Scientist: The target is acetolactate synthase from Desulfocapsaceae, possibly just one domain of it, with this sequence: MEKTRQVDAIAVLELVVNNHPGVMSHICGLFSRRAYNVEGIICIPMQDGMTSKMWLQVNEENKLEQIIKQVKKLPDVLTIERHDGGHRVFERVGVLV

The binder is a nanobody, and its starting sequence is: EVQLQASGGGLVQAGGSLRLSCAASGSSVDDYIMAWYRQSPGKERELVAKSFRTPTEYADSVKGRFTISNDAAKNTVDLQMNSLKPEDTAVYYCNARDRIIGTSVDSGYGVWGQGTQVTVSS

Modelled complex:
């Protein structure tokens, strides 16, 4: 009997972070410790030279809210915005593959 | 509790400039994601620019023409609009949001100022 695949809804977390060593690994670590796959990651410095914009594409699961709670406690995380569905940034980068 | 008042709209010819100002009271603009949105007739309100203190972001349609800036001393957030086009015609709204927006169910748009009309004639 063939397995039925479930397609999860897509969520994108949009963050502004201080451009310090280790910030990306700390954020990704919160996901990996919960066995939560990050399907895409983009991190680009912002024009001020001191912050970076970070987008995380994930499948929506019940653990996501718990992870967001932990990410917001990180001192280098300045803002977090959640987008349901997707984000143009991944559509633009997707044309490269 | 933050309160917002937008001003600076008006009629301008294409290629012209306007500066919109959003005055905040009750709280510092430095504590919020400050944003400018616009709404044309028959369309949904769309993000134009947002900032949290120094980091800034812009819609593709306005990059290079518009500049958002915070002034903590005046407690204002301004939108300098250059090289205006007729498609920039809209009611412009300023907005203040919590820096952490959780789920989409809980992601209200924060506090809104009243709109200011910008009309760009060809």
């Amino acid at each position: 009997m063939e397995k039925t695949r479930q397609v999860d809804a897509i969520a994108v977390l949009e963050l502004v972070v201080n451009n310090h060593p280790g910030v990306m690994s700390h954020i990704c670590g919160l996901f990996s410790r919960r066995a939560y796959n990050v399907e895409g990651i983009i991190c680009i410095p912002m024009q001020d030279g001191m912050t970076s914009k970070m987008w995380l594409q994930v499948n929506e699961e019940n653990k996501l809210e718990q992870i967001i709670k932990q990410v917001k406690k990180l001192p280098d995380v300045l803002t977090i915005e959640r987008h349901d569905g997707g984000h143009r940034v991944f559509e633009r980068v997707g044309v490269l593959v | 509790e933050v309160q917002l008042q937008a001003s600076g709209g008006g009629l301008v010819q294409a290629g012209g400039s306007l500066r919109l100002s959003c005055a905040a009271s009750g709280s510092s603009v430095d504590d919020y994601i400050m944003a400018w949105y616009r709404q044309s007739p028959g369309k949904e309100r769309e993000l134009v620019a947002k900032s949290f203190r120094t980091p800034t972001e812009y819609a593709d349609s306005v990059k290079g023409r518009f500049t958002i800036s915070n002034d903590a001393a005046k407690n204002t957030v301004d939108l300098q609009m250059n090289s205006l086009k007729p498609e920039d015609t809209a009611v412009y709204y300023c907005n203040a949001r919590d820096r952490i927006i959780g789920t989409s169910v809980d992601s209200g748009y924060g506090v809104w100022g009243q709109g200011t009309q910008v009309t760009v004639s060809s």

Numbering sequentially along each chain, with no antibody scheme, where do they meet?

Colleague: Mostly along the target strand from Leu78 to Asp84, with target Glu14, Val16, Met46, Lys53 and the helix residue Lys72 nearby. All three CDR loops of the binder take part. The structures and the changes in binding are all computed predictions, and none is a measurement.

Scientist: The first trial is p.Phe52Trp in the binder's CDR2, where the phenylalanine rests against target Leu78 and Thr79. How does a larger ring fare?

Colleague: It is inferior to the starting design by the score. The variant has no reliably predicted placement, so its contacts are unknown. The indole may be hard to accommodate in this version of the interface.

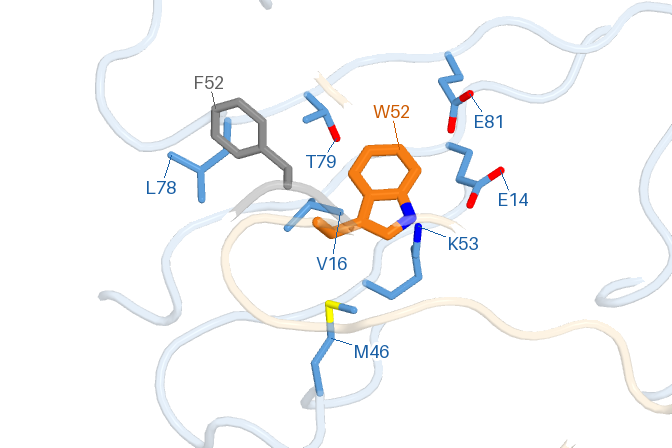
Binder p.Phe52Trp overlaid on the earlier pose, with the old side chain gray, the new one orange, and target residues, including Leu78 and Thr79, blue. Here and below, any dashes link polar atoms that lie close in one sampled model; the text counts only contacts that most of the models share.

Scientist: So the start remains the running best. What about p.Pro55Asp? That CDR2 proline lies against target Val16 and Met46.

Colleague: By the score, this is inferior, and no dependable pose emerges. A carboxylate is probably a poor partner for those two nonpolar side chains, and the loop also loses proline's backbone constraint.

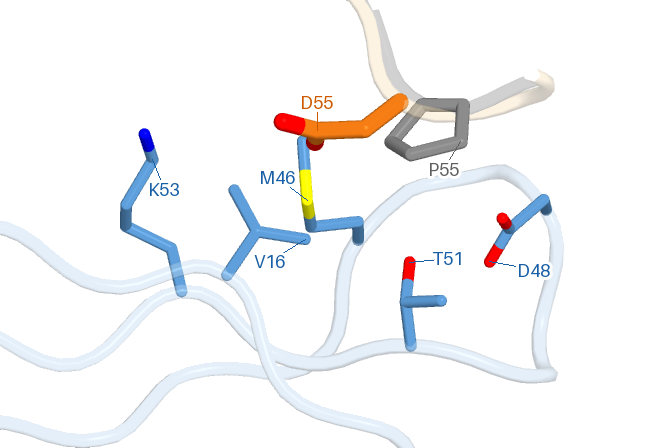
Binder p.Pro55Asp overlaid on the earlier pose, near target Val16, Met46 and Asp48.

Scientist: Back at binder position 52, p.Phe52Ala trims the ring touching target Leu78 and Thr79 to a methyl group. What happens?

Colleague: The design is inferior by the score, with its position on the target uncertain. Alanine presumably covers too little of the surface that the ring buries.

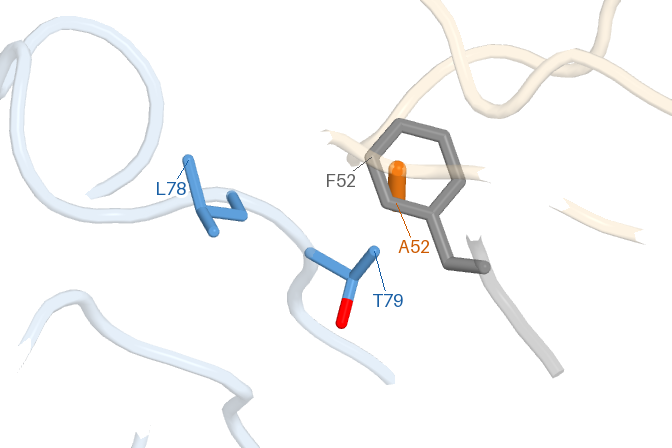
Binder p.Phe52Ala beside target Leu78 and Thr79.

Scientist: In CDR1, binder Ile33 sits against target Thr79 and Glu81. What does p.Ile33Gln do?

Colleague: It comes out inferior by the score. No trustworthy complex is predicted, but a flexible, polar glutamine may fill this space less well than a branched hydrocarbon, and it costs more to remove from water.

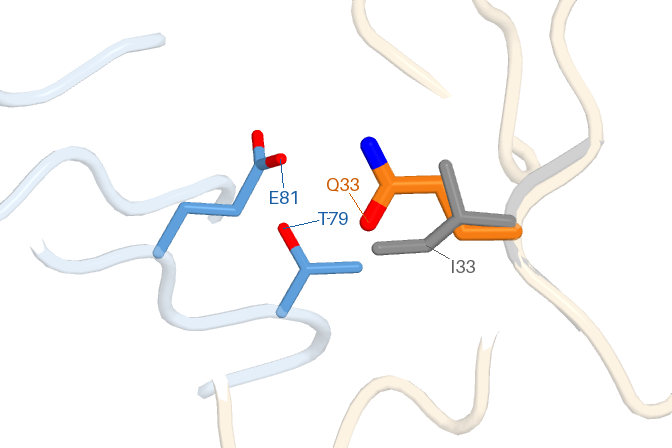
Binder p.Ile33Gln superimposed on the earlier pose, with target Thr79 and Glu81.

Scientist: The next trial pairs p.Glu57Tyr with p.Ile101Val. Glu57 in CDR2 forms a salt bridge with target Lys53 but lies near the like-charged target Glu14. Ile101 in CDR3 makes a backbone hydrogen bond with target Ile80 and touches target Glu81.

Colleague: The pair is inferior by the score and cannot be placed with confidence. Losing the salt bridge may outweigh any relief from repulsion, though the effects of the two replacements cannot be separated.

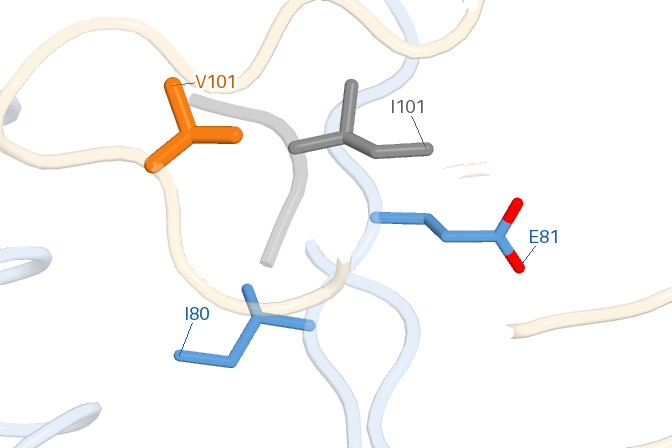
Binder p.Ile101Val overlaid on the earlier pose, beside target Ile80 and Glu81.

Scientist: Binder Arg97, in CDR3, forms a salt bridge with target Glu81. How does p.Arg97Leu compare?

Colleague: Leucine is inferior by the score, and the pose is unresolved. The likely cost is a lost positive partner for target Glu81, whose charge a hydrocarbon cannot offset.

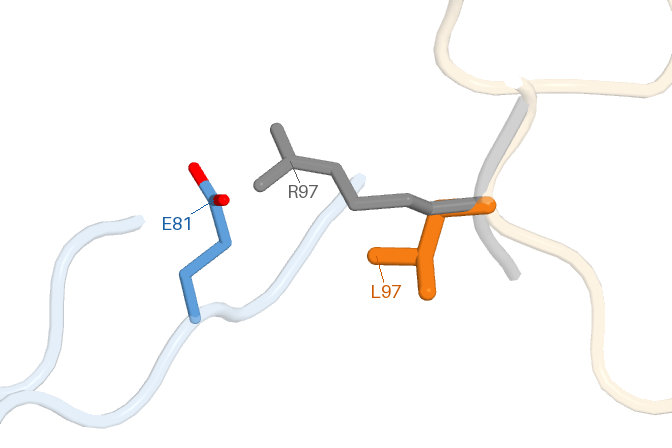
Binder p.Arg97Leu laid over the earlier pose, with target Glu81.

Scientist: Now take p.Pro55Val with p.Thr103Val. The proline contacts target Val16 and Met46, while Thr103 in CDR3 only grazes target Glu65 and Arg82.

Colleague: Together they are inferior by the score, leaving no reliable contacts to read. Nonpolar character alone may be insufficient at binder position 55, but the threonine replacement could also be responsible.

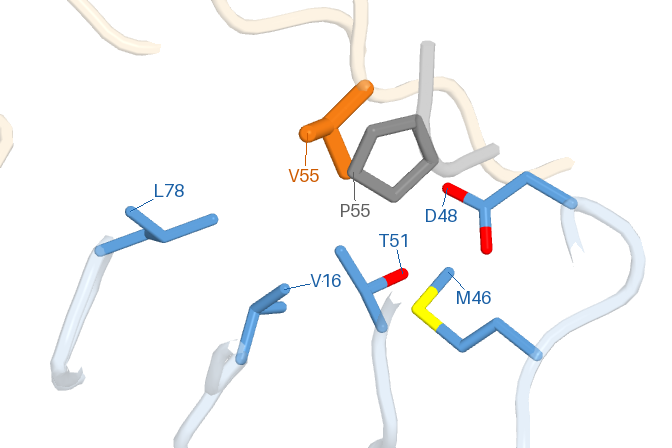
Binder p.Pro55Val near target Val16, Met46 and Leu78.

Scientist: What if p.Pro55Arg puts a long, positive side chain where that proline meets target Val16 and Met46?

Colleague: The result is inferior by the score, with no settled placement. Target Asp48 is nearby, yet nothing shows arginine pairing with it. Charge of either sign seems less suitable than proline beside this nonpolar patch.

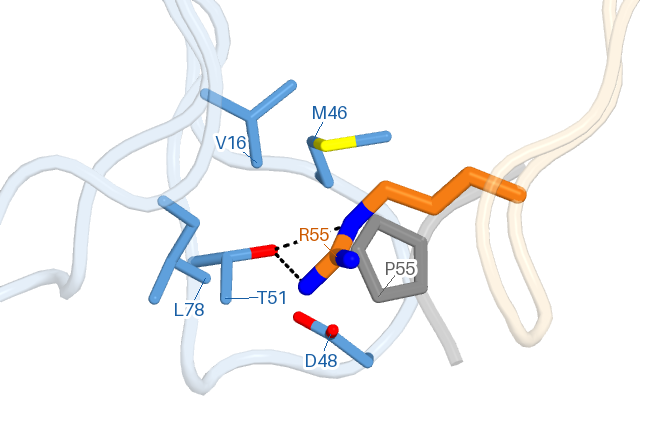
Binder p.Pro55Arg with target Val16, Met46 and Asp48.

Scientist: And p.Pro55Ser, a small, neutral residue at the same contact with target Val16 and Met46?

Colleague: Serine is also inferior by the score, and its pose is doubtful. Charge and bulk therefore cannot be the whole explanation. All these replacements remove the proline ring, which suggests that its shape or its restraint on the loop matters.

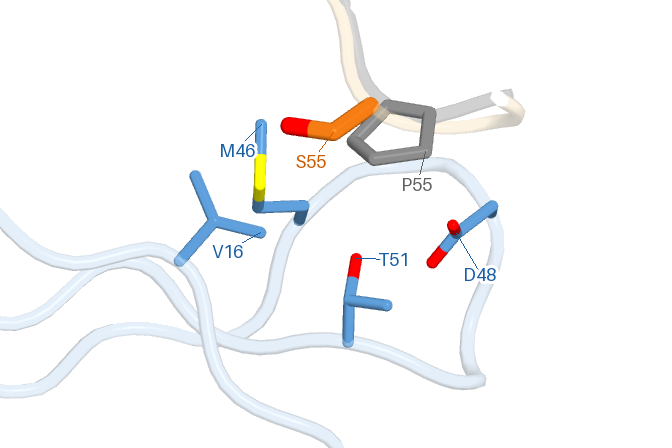
Binder p.Pro55Ser overlaid on the earlier pose, near target Val16 and Met46.

Scientist: Another trial combines p.Lys50Leu and p.Gly102Leu. Lys50 in CDR2 makes salt bridges with target Glu14 and Glu81, although it is close to the positive target Lys53. Gly102 in CDR3 just brushes target Glu65 and Arg82.

Colleague: This combination is inferior by the score and yields no convincing complex. It removes a charge between two acidic groups and adds bulk where there was no side chain. Either could do harm.

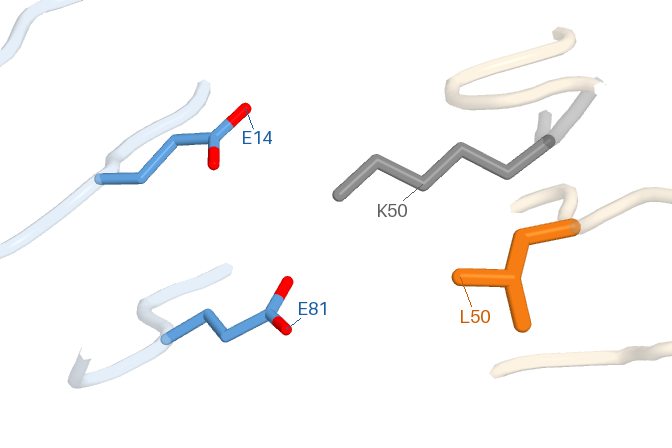
Binder p.Lys50Leu with target Glu14 and Glu81.

Scientist: What about p.Thr103Ile plus p.Ser104Gly in CDR3? The threonine skims target Glu65 and Arg82, and the serine touches and hydrogen bonds to target Asp84.

Colleague: By the score, the variant is inferior. Its placement is uncertain, so I can only suggest that glycine loosens the loop or that isoleucine suits its charged surroundings poorly.

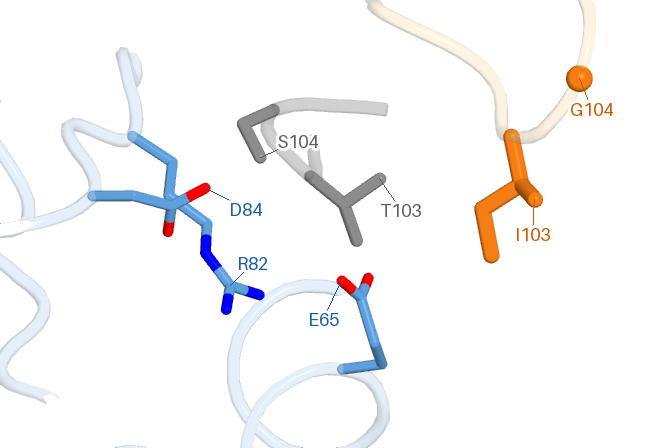
Binder p.Thr103Ile and p.Ser104Gly overlaid on the earlier pose, with target Glu65, Arg82 and Asp84.

Scientist: On its own, p.Ser104Val removes the hydroxyl that bonds to target Asp84. What is the outcome?

Colleague: It is about level by the score, and the starting design stays the running best. Valine makes no persistent contact with the target, so the serine's hydrogen bond appears to add little to predicted binding.

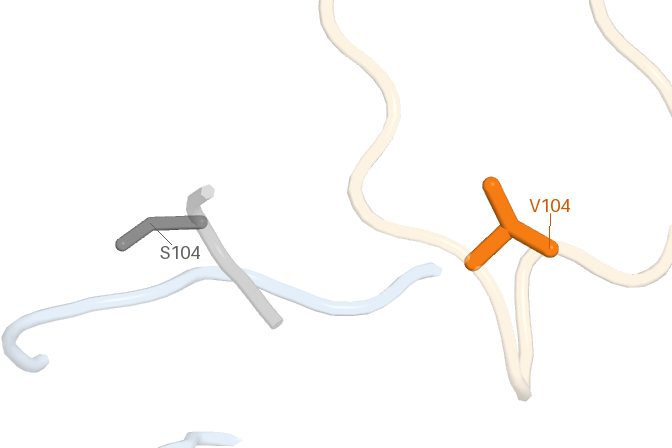
Binder p.Ser104Val with the old binder laid onto the new pose and no target residue near enough to draw.

Scientist: Binder Ile100 in CDR3 nestles against target Lys72, Thr79 and Ile80. How does p.Ile100Val fare?

Colleague: It is inferior by the score, and the prediction offers no firm pose. Valine is just one carbon smaller, so isoleucine's full reach may be needed between the target's helix and strand.

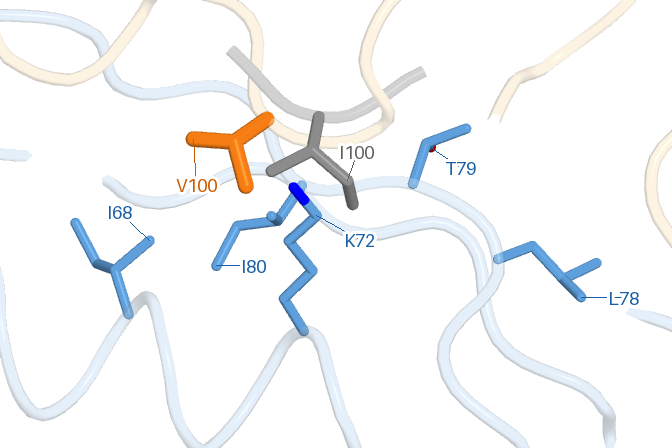
Binder p.Ile100Val among target Ile68, Lys72, Thr79 and Ile80.

Scientist: Its neighbour changes in p.Ile101Ser. That isoleucine leans on target Glu81 while its backbone hydrogen bonds to the backbone of target Ile80. What follows?

Colleague: This design is far superior by the score and becomes the running best. Serine keeps the backbone bond to target Ile80 and gives up the packing against target Glu81. Perhaps a small, polar side chain suits that acidic neighbour and lets the backbones settle together, but the contacts alone do not explain so large a gain.

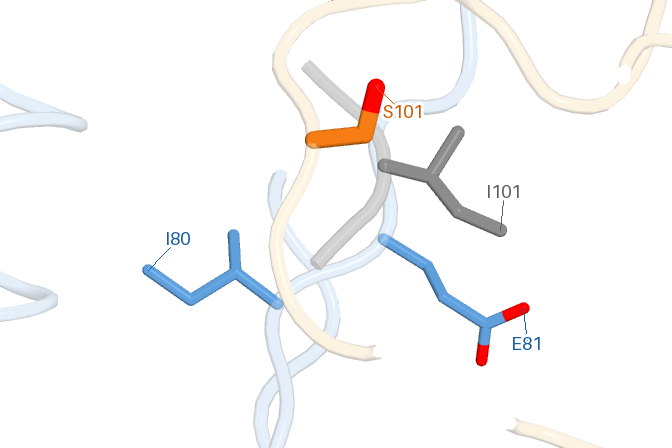
Binder p.Ile101Ser beside target Ile80 and Glu81.

Scientist: With binder Ser101 carried forward, the next trial is p.Lys50Leu alone. The lysine still bridges target Glu14 and Glu81, near target Lys53.

Colleague: Against the new running best it is far inferior by the score, with no credible placement. This time the replacement is isolated. Attraction to the two glutamates probably matters much more than repulsion from the target's lysine.

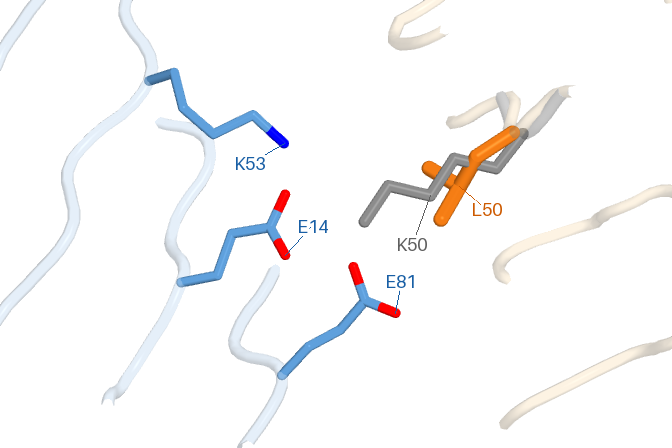
Binder p.Lys50Leu superimposed on the earlier pose, with target Glu14, Lys53 and Glu81.

Scientist: Then come p.Phe52Trp and p.Ser104Pro together. In the running best, the phenylalanine lies on target Leu78 and Thr79, and the serine now only grazes target Arg82, His83 and Asp84.

Colleague: The pair is superior by the score, so both join Ser101 in the running best. Tryptophan keeps the contacts with target Leu78 and Thr79, and proline settles against target Arg82 and Asp84. Elsewhere in CDR2, Pro55 loses its contacts with target Val16 and Met46, while binder Thr56 takes up that methionine and gains a backbone hydrogen bond to target Lys53.

Proline may steady CDR3 in a useful shape. Tryptophan alone is inferior on the starting design, so its effect may depend on context, but this trial cannot divide the credit.

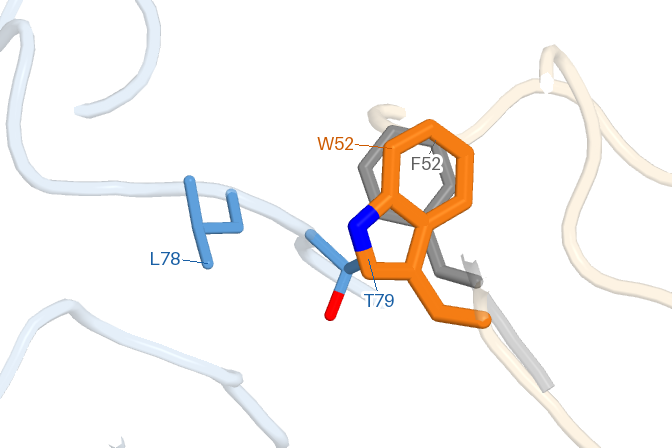
Binder p.Phe52Trp against target Leu78 and Thr79.

Scientist: From that design, what about p.Thr56Ala with p.Ile100Arg? The threonine has those contacts with target Met46 and Lys53, and the isoleucine still meets target Lys72, Thr79 and Ile80.

Colleague: That variant is far inferior by the score, and its pose cannot be trusted. Arginine would bring positive charge close to target Lys72, while alanine offers less surface to target Met46. Either or both could explain the drop.

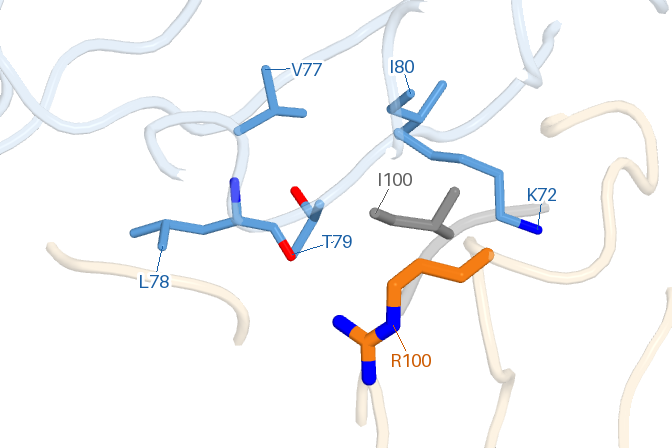
Binder p.Ile100Arg overlaid on the earlier pose, near target Lys72, Thr79 and Ile80.

Scientist: Consider p.Glu57Lys with p.Pro104Ala. The glutamate pairs with target Lys53 near target Glu14, and the proline rests on target Arg82 and Asp84.

Colleague: By the score, this is far inferior, with no well-defined complex. Reversing the charge could attract target Glu14, but would exchange a salt bridge for repulsion from target Lys53. Alanine also removes proline's rigidity, so the cause is ambiguous.

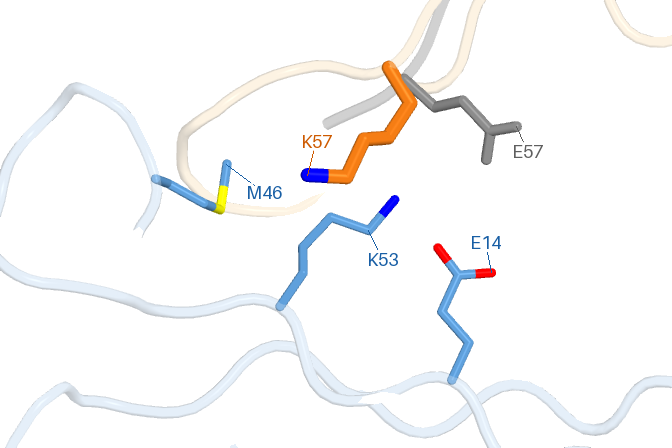
Binder p.Glu57Lys laid over the earlier pose, with target Glu14, Met46 and Lys53.

Scientist: And p.Pro104Ser alone, restoring the original residue where proline touches target Arg82 and Asp84?

Colleague: The reversion is far inferior by the score and has no reliable pose. This isolates proline as important in a binder carrying Trp52 and Ser101, plausibly through both packing and loop shape. It does not show whether tryptophan adds anything once proline is present.

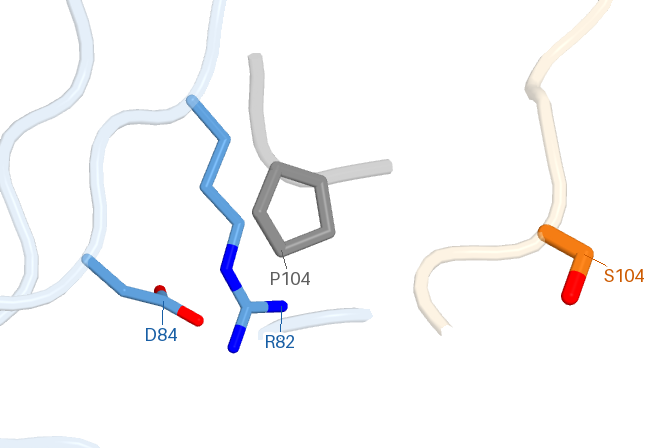
Binder p.Pro104Ser overlaid on the earlier pose, beside target Arg82 and Asp84.

Scientist: Which design is best overall?

Colleague: The one carrying p.Phe52Trp, p.Ile101Ser and p.Ser104Pro. It is far superior to the start by the score, and its interface is predicted with confidence. Its sequence is: EVQLQASGGGLVQAGGSLRLSCAASGSSVDDYIMAWYRQSPGKERELVAKSWRTPTEYADSVKGRFTISNDAAKNTVDLQMNSLKPEDTAVYYCNARDRISGTPVDSGYGVWGQGTQVTVSS

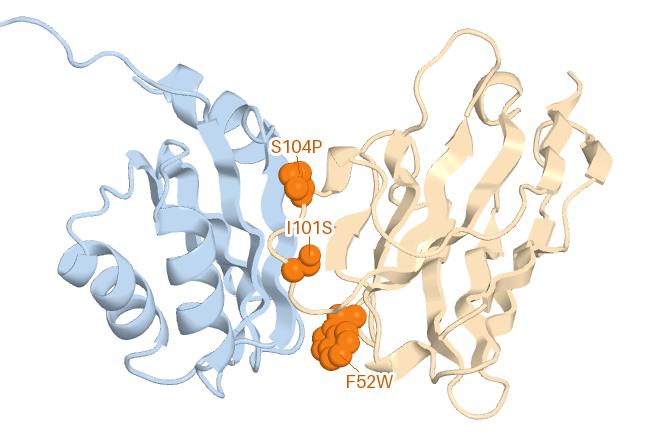
The whole final complex, with the target pale blue, the binder pale orange, and the side chains from p.Phe52Trp, p.Ile101Ser and p.Ser104Pro as orange spheres.

Scientist: What does this target want from a binder, then?

Colleague: The predictions favor a CDR3 that runs along the target strand, backbone to backbone. Binder Arg99 and Ser101 bond this way to target Ile80, and binder Val105 to target Arg82. Within that loop they favor a full-sized isoleucine at 100, a small, polar serine at 101 and, at least alongside Trp52, proline at 104.

They also favor matched charges, with binder Lys50 between target Glu14 and Glu81, and binder Arg97 at target Glu81. Binder Glu57 pairs with target Lys53, though it is never changed alone. Nonpolar cover comes from binder Ile33 on target Thr79 and an aromatic ring at binder position 52 over target Leu78 and Thr79, while binder Thr56 meets target Met46.

The predictions argue against removing those positive charges, shrinking binder positions 52 or 100, or putting a polar glutamine at 33. They also disfavor replacing binder Pro55, although that evidence comes only from the starting design.